The target is the bacterial RQC P-site tRNA stabilizing factor, with this sequence: MRLDKYLKISRLIKRRTVANEACDAGRVLVNEQQVRASYQVKPGDIIEINMGTRAVRVEVLSVQENVGKNDAPLLYRLLR

The binder is a nanobody, which starts as: QVQLVESGGGLVQAGGSLRLSCAVSGRTDIVYIVGWFRQAPGKEREFVAGIDWDDGTIYVADSAKGRFTISRDNAKNSVYLQMDSLKPEDTALYYCAAAPFFFKHLGFLASFYEYWGQGTQVTVSS

A model of the two together, with the target as the first chain:
Amino acid sequence: MRLDKYLKISRLIKRRTVANEACDAGRVLVNEQQVRASYQVKPGDIIEINMGTRAVRVEVLSVQENVGKNDAPLLYRLLR
Amino acid sequence: QVQLVESGGGLVQAGGSLRLSCAVSGRTDIVYIVGWFRQAPGKEREFVAGIDWDDGTIYVADSAKGRFTISRDNAKNSVYLQMDSLKPEDTALYYCAAAPFFFKHLGFLASFYEYWGQGTQVTVSS
Repeated sequence: MRLDKYLKISRLIKRRTVANEACDAGRVLVNEQQVRASYQVKPGDIIEINMGTRAVRVEVLSVQENVGKNDAPLLYRLLR
Repeated sequence: QVQLVESGGGLVQAGGSLRLSCAVSGRTDIVYIVGWFRQAPGKEREFVAGIDWDDGTIYVADSAKGRFTISRDNAKNSVYLQMDSLKPEDTALYYCAAAPFFFKHLGFLASFYEYWGQGTQVTVSS
């Protein structure tokens, strides 16, 4: 699954086009490296998102399609 | 890229009501959530209420539950905080903020909001 799609289905970013822009701007890192929005996400990947004055890191747990809003947080684990 | 302008603050007696407004402009297409925060002198900013910009899902802090109502007017690109049954401890500088990201368990933290208004003062006298 493409990174921009994963960010949308996990409900971390509202729109796929906004997720794509975030990747291009270097606001999203995978395993500590800037990647294209087309990067193929896999379980165990560490996604870091720069959010205002801090960053948030998540571990990818599952790469599934058709996930409801209430189940979207099950796709990842928040890291501290 | 996103601009927020608060209004509606002022002086009110305990038990009174105020309605705060937040006008949202610029790249409103990237906004995920709009939140209200408040900061009393000598304290950290605390979350009051937030609203999902598109679907209208509401999040309210326990301290405001039952007294404060957040709403959105799509035609005016505005978010409102109706504050009823005001108490002196509600006295604070109230900020409107927006974020392009949302984490359900972290959306209460000011550090996740990228865009901020200048704030509007609310003073509740006893």

Every structure and every verdict here is computed, not measured: a structure prediction model proposes how the two proteins meet, and its rating of that interface decides each effect on binding.

## Step 1: S111D and F112L

Problem: The starting nanobody is our first reference. Two neighbours in CDR3, its third binding loop, change together. Ser111 packs on the target's Arg54; Phe112 packs on the target's Met51, Arg54 and Val56. Assuming the S111D, F112L variant were built, would it beat the reference at binding the target?

Solution: Probably not; the prediction has them about even, so the reference stays. Asp111 still packs on Arg54, while Leu112 keeps Met51 and Arg54 but loses Val56. Leucine is still greasy, which may be why so little is lost.

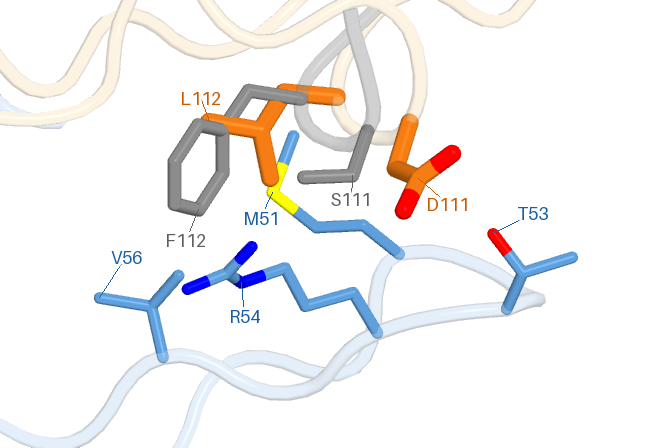
S111D and F112L beside the target's Met51, Thr53, Arg54 and Val56; the old side chains are gray, the new ones orange and the target's residues blue. Each close-up shows one of several predicted models, with close polar atoms joined by dashes; the text goes by what most predictions agree on, which may be fewer bonds.

## Step 2: R27N, Y32L and Y59M

Problem: In CDR1, Arg27 forms a salt bridge with the target's Glu21. Tyr32, in the same loop, packs on Arg11, Leu12, Ile13 and Lys14 of the target, and its side chain hydrogen-bonds to the backbone of Arg11. Tyr59, by CDR2, has no steady contact. Can this trio of substitutions be regarded as beneficial for engagement of the target?

Solution: No, it is predicted to be strongly detrimental, and the reference stands. The model no longer places the binder with confidence, so there are no new contacts to read. Asparagine has no charge to offer Glu21 and leucine has no hydroxyl, so both losses may matter; the step can't separate them.

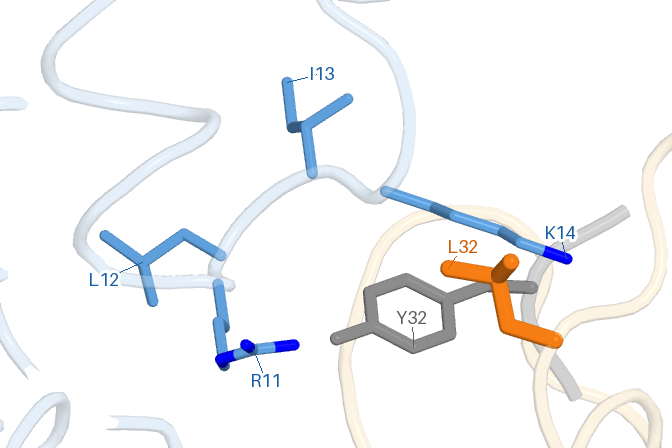
Y32L beside the target's Arg11, Leu12, Ile13 and Lys14.

## Step 3: D29R, I30L and D55W

Problem: In CDR1, the backbone of Asp29 hydrogen-bonds to the target's Arg15, and Ile30 packs on Val18. In CDR2, Asp55 forms a salt bridge with the target's Lys69. Does the combination D29R, I30L, D55W improve the affinity of this binder for the target?

Solution: No, predicted affinity drops sharply, and the reference is unchanged. Again the docked arrangement is too uncertain to give contacts. Two acids disappear opposite a basic patch, and one becomes a base, so lost attraction is a reasonable suspect.

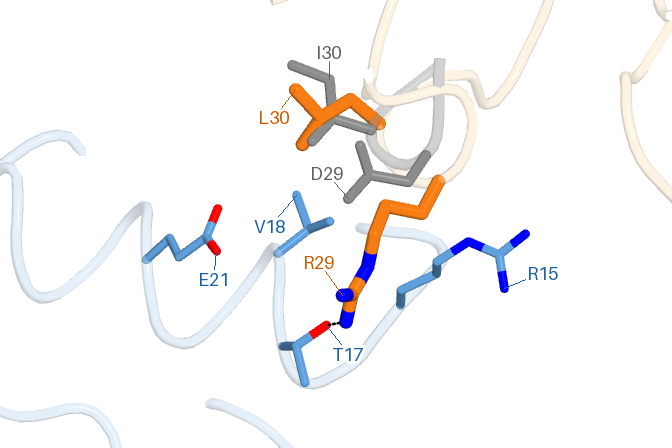
D29R and I30L beside the target's Arg15, Thr17, Val18 and Glu21.

## Step 4: I33V and F103V

Problem: Ile33, at the end of CDR1, has no steady contact with the target. Phe103, in CDR3, packs on the target's Leu12, Met51, Val56 and Val58. Both become valine. Categorise the pair: affinity-enhancing, affinity-reducing or affinity-neutral?

Solution: Affinity-enhancing, by prediction, and both substitutions enter the reference. Val103 now packs on Met51 and Leu78, and the binder's Phe101 additionally reaches Ala22. A smaller side chain may let the loop settle differently, but the contacts alone don't explain the gain.

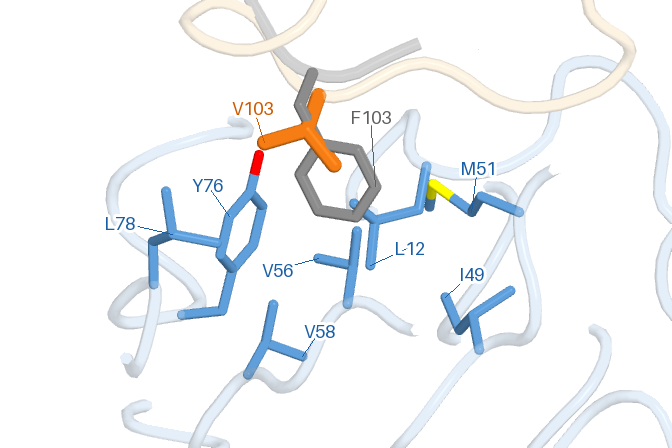
F103V beside the target's Leu12, Ile49, Met51, Val56, Val58, Tyr76 and Leu78.

## Step 5: P100V, K104P and S111D

Problem: All three sites are in CDR3. Pro100 only grazes the target's Ile13, and Lys104 touches nothing steadily. Ser111 shares a backbone-to-backbone hydrogen bond with Thr53 and packs on Arg54. True or false: the P100V, K104P, S111D variant binds the target less tightly than the reference does?

Solution: False; it is predicted to bind more tightly, and all three carry forward. Val100 and Pro104 make only light contacts, while Asp111 adds a salt bridge with Arg54. That opposite-charge pair may help, but S111D brought no gain in Step 1, so the credit stays shared.

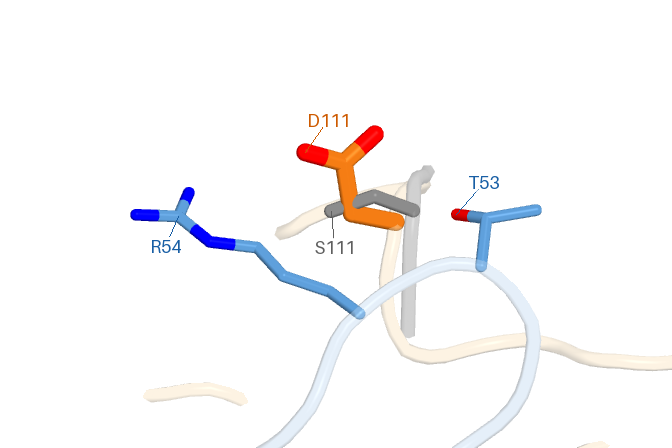
S111D beside the target's Thr53 and Arg54.

## Step 6: Y32N and F102D

Problem: Tyr32 returns, with its packing along Arg11 to Lys14 of the target and its hydrogen bond to Arg11's backbone. Phe102, in CDR3, pairs backbone to backbone with the target's Leu12. Assuming the Y32N, F102D variant were built, would it beat the reference?

Solution: Probably not; it is predicted to fall far short, and the reference stays. No reliable placement survives. Asparagine is polar but lacks an aromatic ring, so lost packing at position 32 is a likely part of the trouble.

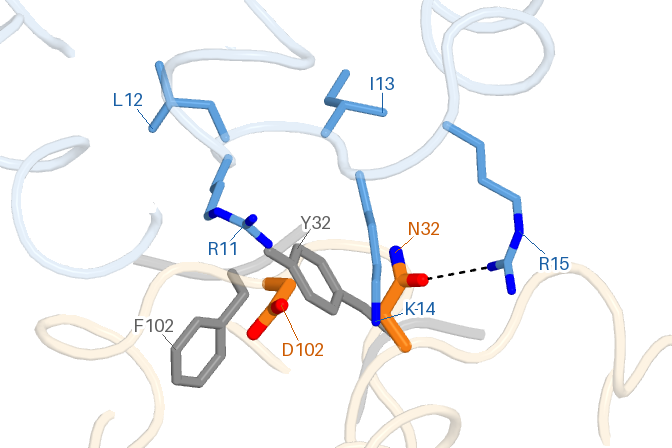
Y32N and F102D beside the target's Arg11, Leu12, Ile13, Lys14 and Arg15.

## Step 7: Y32I and P104W

Problem: Now Tyr32, with the same contacts, becomes a greasy, non-aromatic residue. Pro104, acquired in Step 5, lightly touches the target's Pro73 and Tyr76 and becomes a large aromatic. Can Y32I with P104W be regarded as beneficial for engagement of the target?

Solution: No, the pair is predicted to be severely detrimental, and neither is kept. The binding pose is lost from confident view. Isoleucine can't replace tyrosine's ring or hydroxyl, though the bulky Trp104 may be at fault too.

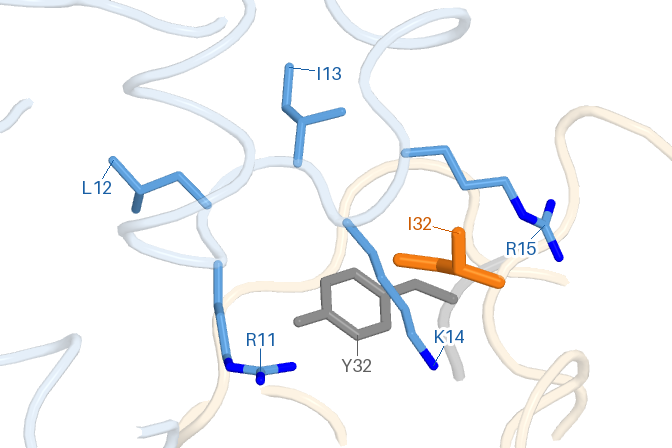
Y32I beside the target's Arg11, Leu12, Ile13, Lys14 and Arg15.

## Step 8: F102E and L106F

Problem: Both sites are in CDR3. Phe102 holds its backbone pairing with the target's Leu12, and Leu106 packs on Val56 and Leu78. Does F102E with L106F improve the affinity of this binder for the target?

Solution: No, predicted affinity drops steeply, and the reference remains. Glu102 does gain a salt bridge with Arg11, but the pairing with Leu12 goes. Phe106 keeps Leu78 and loses Val56, and the binder's Thr57 loses its hydrogen bond to Lys69. One new charge pair apparently doesn't repay these losses.

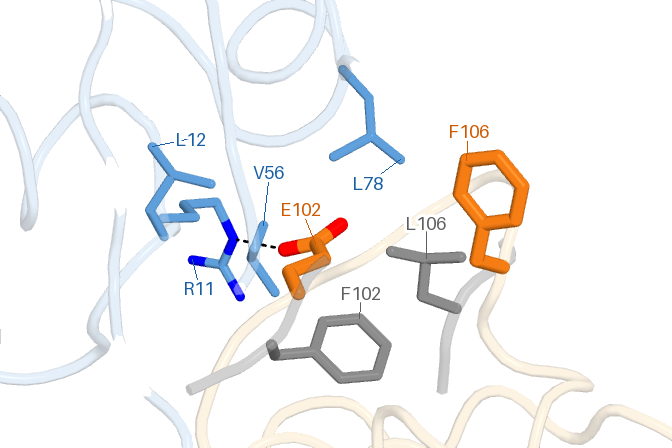
F102E and L106F beside the target's Arg11, Leu12, Val56 and Leu78.

## Step 9: Y32L, D54H and D55V

Problem: Tyr32 keeps its familiar role in CDR1. In CDR2, Asp54 packs on the target's Lys14 and bridges to Arg15, while Asp55 bridges to Lys69. Categorise Y32L, D54H, D55V: affinity-enhancing, affinity-reducing or affinity-neutral?

Solution: Affinity-reducing, and heavily so in the prediction; the reference holds. The model gives no trustworthy pose. Two acids facing basic residues are gone along with the tyrosine, so charge and aromatic contact may both be missed.

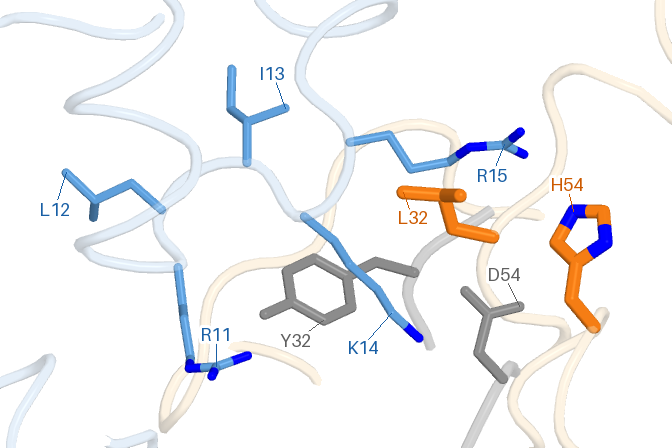
Y32L and D54H beside the target's Arg11, Leu12, Ile13, Lys14 and Arg15.

## Step 10: I30A, F101I and F112V

Problem: Ile30 packs on the target's Val18. Phe101, in CDR3, packs on Ile13, Ala22, Arg27, Ile49 and Met51, and Phe112 on Met51, Arg54 and Val56. All three shrink. True or false: this variant binds the target less tightly than the reference does?

Solution: True, it is predicted to bind less tightly, and the reference stays. Ala30 still meets Val18, but Ile101 gives up Ala22 and Arg27, and Val112 only brushes Met51 and Arg54. Less greasy surface is the likely cost, shared among the three.

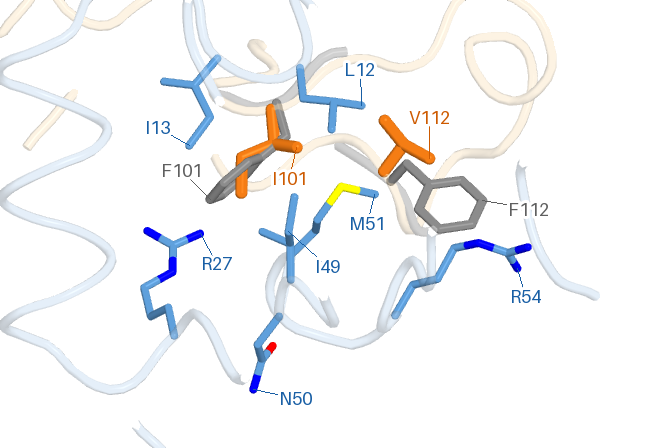
F101I and F112V beside the target's Leu12, Ile13, Arg27, Ile49, Asn50, Met51 and Arg54.

## Step 11: R27S, F101I and V103F

Problem: Arg27 bridges to the target's Glu21, Phe101 packs broadly as before, and Val103 packs on Leu78. The last substitution restores the starting phenylalanine. Assuming the R27S, F101I, V103F variant were built, would it beat the reference?

Solution: Probably not; the prediction puts it far behind, and nothing is adopted. Ser27 makes no steady contact and Ile101 keeps only Ile13 and Met51, although Phe103 packs on Leu12, Ile49 and Val56. Serine has no charge for Glu21, a plausible part of the loss.

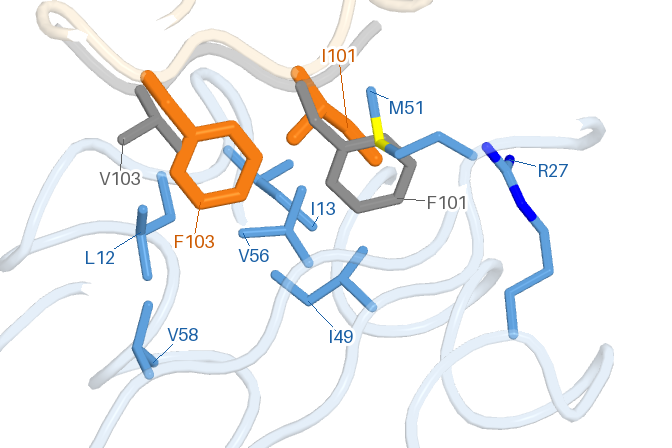
F101I and V103F beside the target's Leu12, Ile13, Arg27, Ile49, Met51, Val56 and Val58.

## Step 12: F108H and E114D

Problem: In CDR3, Phe108 has no steady contact, while Glu114 forms a salt bridge with the target's Arg27. Can F108H with E114D be regarded as beneficial for engagement of the target?

Solution: Yes, the pair is predicted to be beneficial, and both join the reference. Asp114 keeps the salt bridge and its side chain adds a hydrogen bond to the backbone of Gly52. Nearby, Val100 now packs on Ile13 and Phe101 reaches Val28. The shorter acid may suit this spot, but F108H isn't ruled out as a contributor.

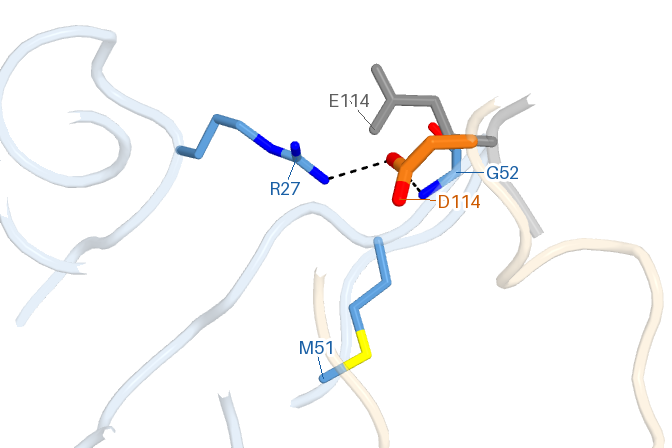
E114D beside the target's Arg27, Met51 and Gly52.

## Step 13: D52E and F112V

Problem: Asp52, in CDR2, bridges to the target's Lys14. Phe112 packs on Met51, Arg54 and Val56. Does D52E with F112V improve the affinity of this binder for the target?

Solution: No, predicted affinity is steady, and the reference is kept. Glu52 bridges to Lys69 instead, and the binder's Asp54 takes over Lys14. Val112 still packs on Met51 and Arg54. Keeping an acid among these lysines probably cushions the change.

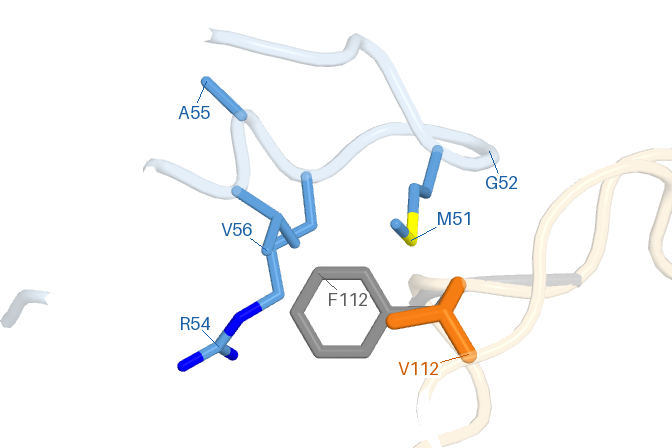
F112V beside the target's Met51, Gly52, Arg54, Ala55 and Val56.

## Step 14: H105E and D111Q

Problem: Both sites are in CDR3. His105 has no steady contact. Asp111 hydrogen-bonds through its backbone to Thr53, packs on Arg54 and forms a salt bridge with it. Categorise H105E, D111Q: affinity-enhancing, affinity-reducing or affinity-neutral?

Solution: Affinity-enhancing, the model predicts, and both are carried forward. Glu105 just grazes Leu78. Gln111 keeps the Thr53 hydrogen bonds and the packing on Arg54, but not the salt bridge. The contacts don't account for the gain; they suggest only that the bridge is dispensable.

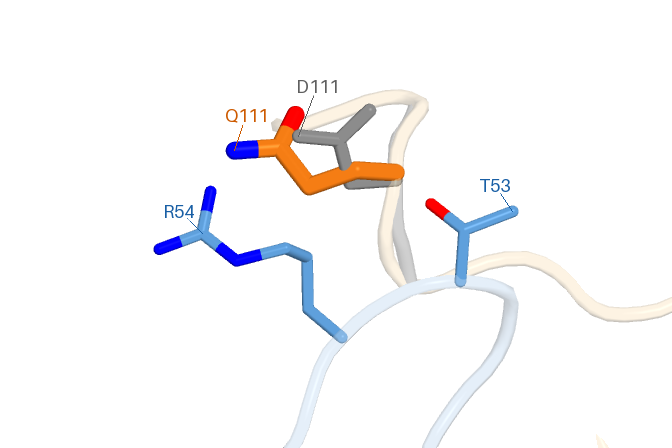
D111Q beside the target's Thr53 and Arg54.

## Step 15: D52G and L106I

Problem: Asp52 bridges to the target's Lys14, and Leu106 packs on Val56 and Leu78. True or false: the D52G, L106I variant binds the target less tightly than the reference does?

Solution: False; binding is predicted to be roughly equal, and the reference stays. Gly52 touches nothing steadily, yet Asp54 again picks up Lys14. Ile106 keeps both of its partners, as a greasy residue of the same size plausibly can.

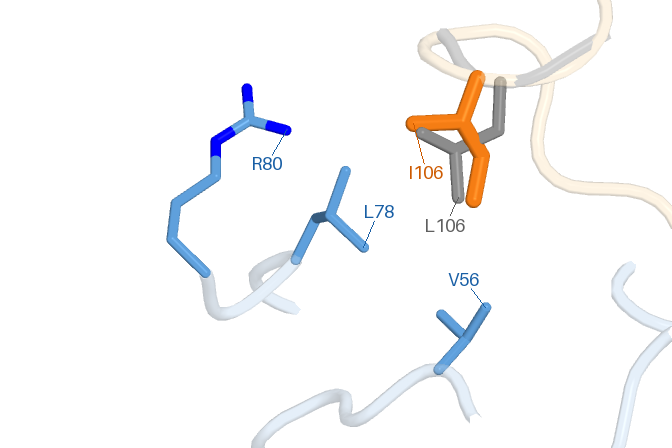
L106I beside the target's Val56, Leu78 and Arg80.

## Step 16: I30F and E105I

Problem: Ile30, in CDR1, packs on the target's Val18, and Glu105, in CDR3, grazes Leu78. Assuming the I30F, E105I variant were built, would it beat the reference?

Solution: Probably not; the prediction calls them even, and neither is adopted. Phe30 packs on Val18 and also Glu21, while Ile105 still only grazes Leu78. The binder's Asp29 now lies near Glu21, and that like charge may offset the extra packing.

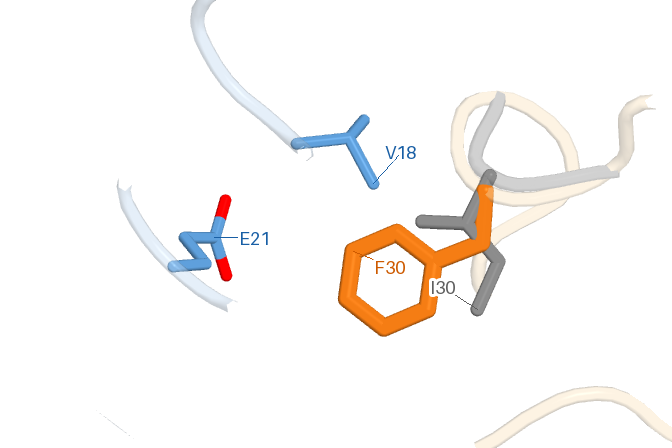
I30F beside the target's Val18 and Glu21.

## Step 17: R27K and D55N

Problem: Arg27 bridges to the target's Glu21, and Asp55 to Lys69. Can R27K with D55N be regarded as beneficial for engagement of the target?

Solution: No, the pair is predicted to be detrimental, and the reference stands. Lys27 keeps its salt bridge, but Asn55 has no steady contact and Thr57 loses its hydrogen bond to Lys69. Asparagine carries no charge to hold a lysine, so D55N is the likelier culprit, though it isn't tested alone.

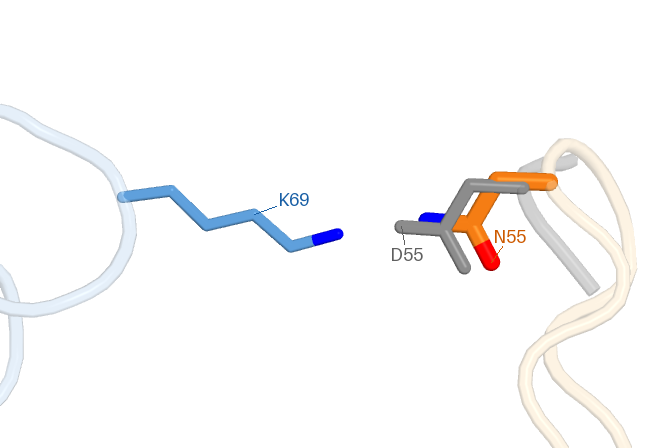
D55N beside the target's Lys69.

## Step 18: Y32W and D55Q

Problem: Tyr32 becomes another aromatic, and Asp55 a neutral residue able to hydrogen-bond. Their contacts are the target's Arg11 to Lys14 and Lys69, respectively. Does Y32W with D55Q improve the affinity of this binder for the target?

Solution: No, predicted affinity drops severely, and the reference is retained. Trp32 packs on Arg11, Ile13 and Lys14 but loses Leu12 and the hydrogen bond to Arg11's backbone. Gln55 swaps its salt bridge for a hydrogen bond. An aromatic ring without tyrosine's hydroxyl seems not to be enough.

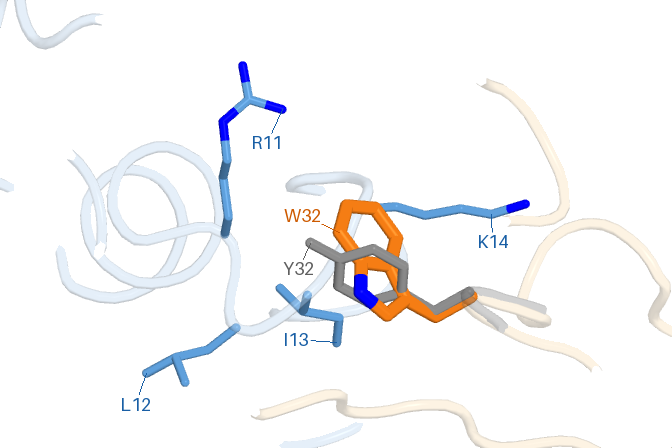
Y32W beside the target's Arg11, Leu12, Ile13 and Lys14.

## What the target wants

The best design overall is the reference set in Step 14, predicted to bind far better than the start. It carries I33V, P100V, F103V, K104P, H105E, F108H, S111Q and E114D: QVQLVESGGGLVQAGGSLRLSCAVSGRTDIVYVVGWFRQAPGKEREFVAGIDWDDGTIYVADSAKGRFTISRDNAKNSVYLQMDSLKPEDTALYYCAAAVFFVPELGHLAQFYDYWGQGTQVTVSS

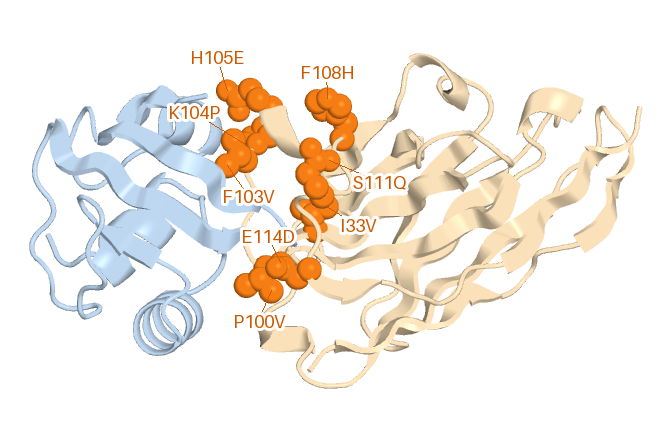
The whole final complex, target pale blue and binder pale orange, with the side chains that differ from the start as orange spheres.

The predictions favor a binder that offers this target acids, one base and a greasy centre. At position 32 they favor tyrosine itself: asparagine, leucine, isoleucine and tryptophan all sit in variants that fall far behind, though never alone. Position 55 wants an acid for Lys69, since every neutral replacement accompanies a loss. Position 52 is forgiving, perhaps because Asp54 can cover Lys14. Position 27 wants a positive charge for Glu21, and position 114 an acid for Arg27, with aspartate in a favored pair.

In CDR3, Phe101 is best left large and aromatic, as isoleucine appears only in weaker variants. Position 102 is a poor place for an acid, again judging from pairs. Position 103 seems to accept valine well, position 106 tolerates leucine or isoleucine, and position 112 needs something greasy but not necessarily phenylalanine. At 111, glutamine serves without a salt bridge. Above all, avoid stripping acids from the side facing Lys14, Arg15 and Lys69, or trading Tyr32 for mere bulk or mere polarity.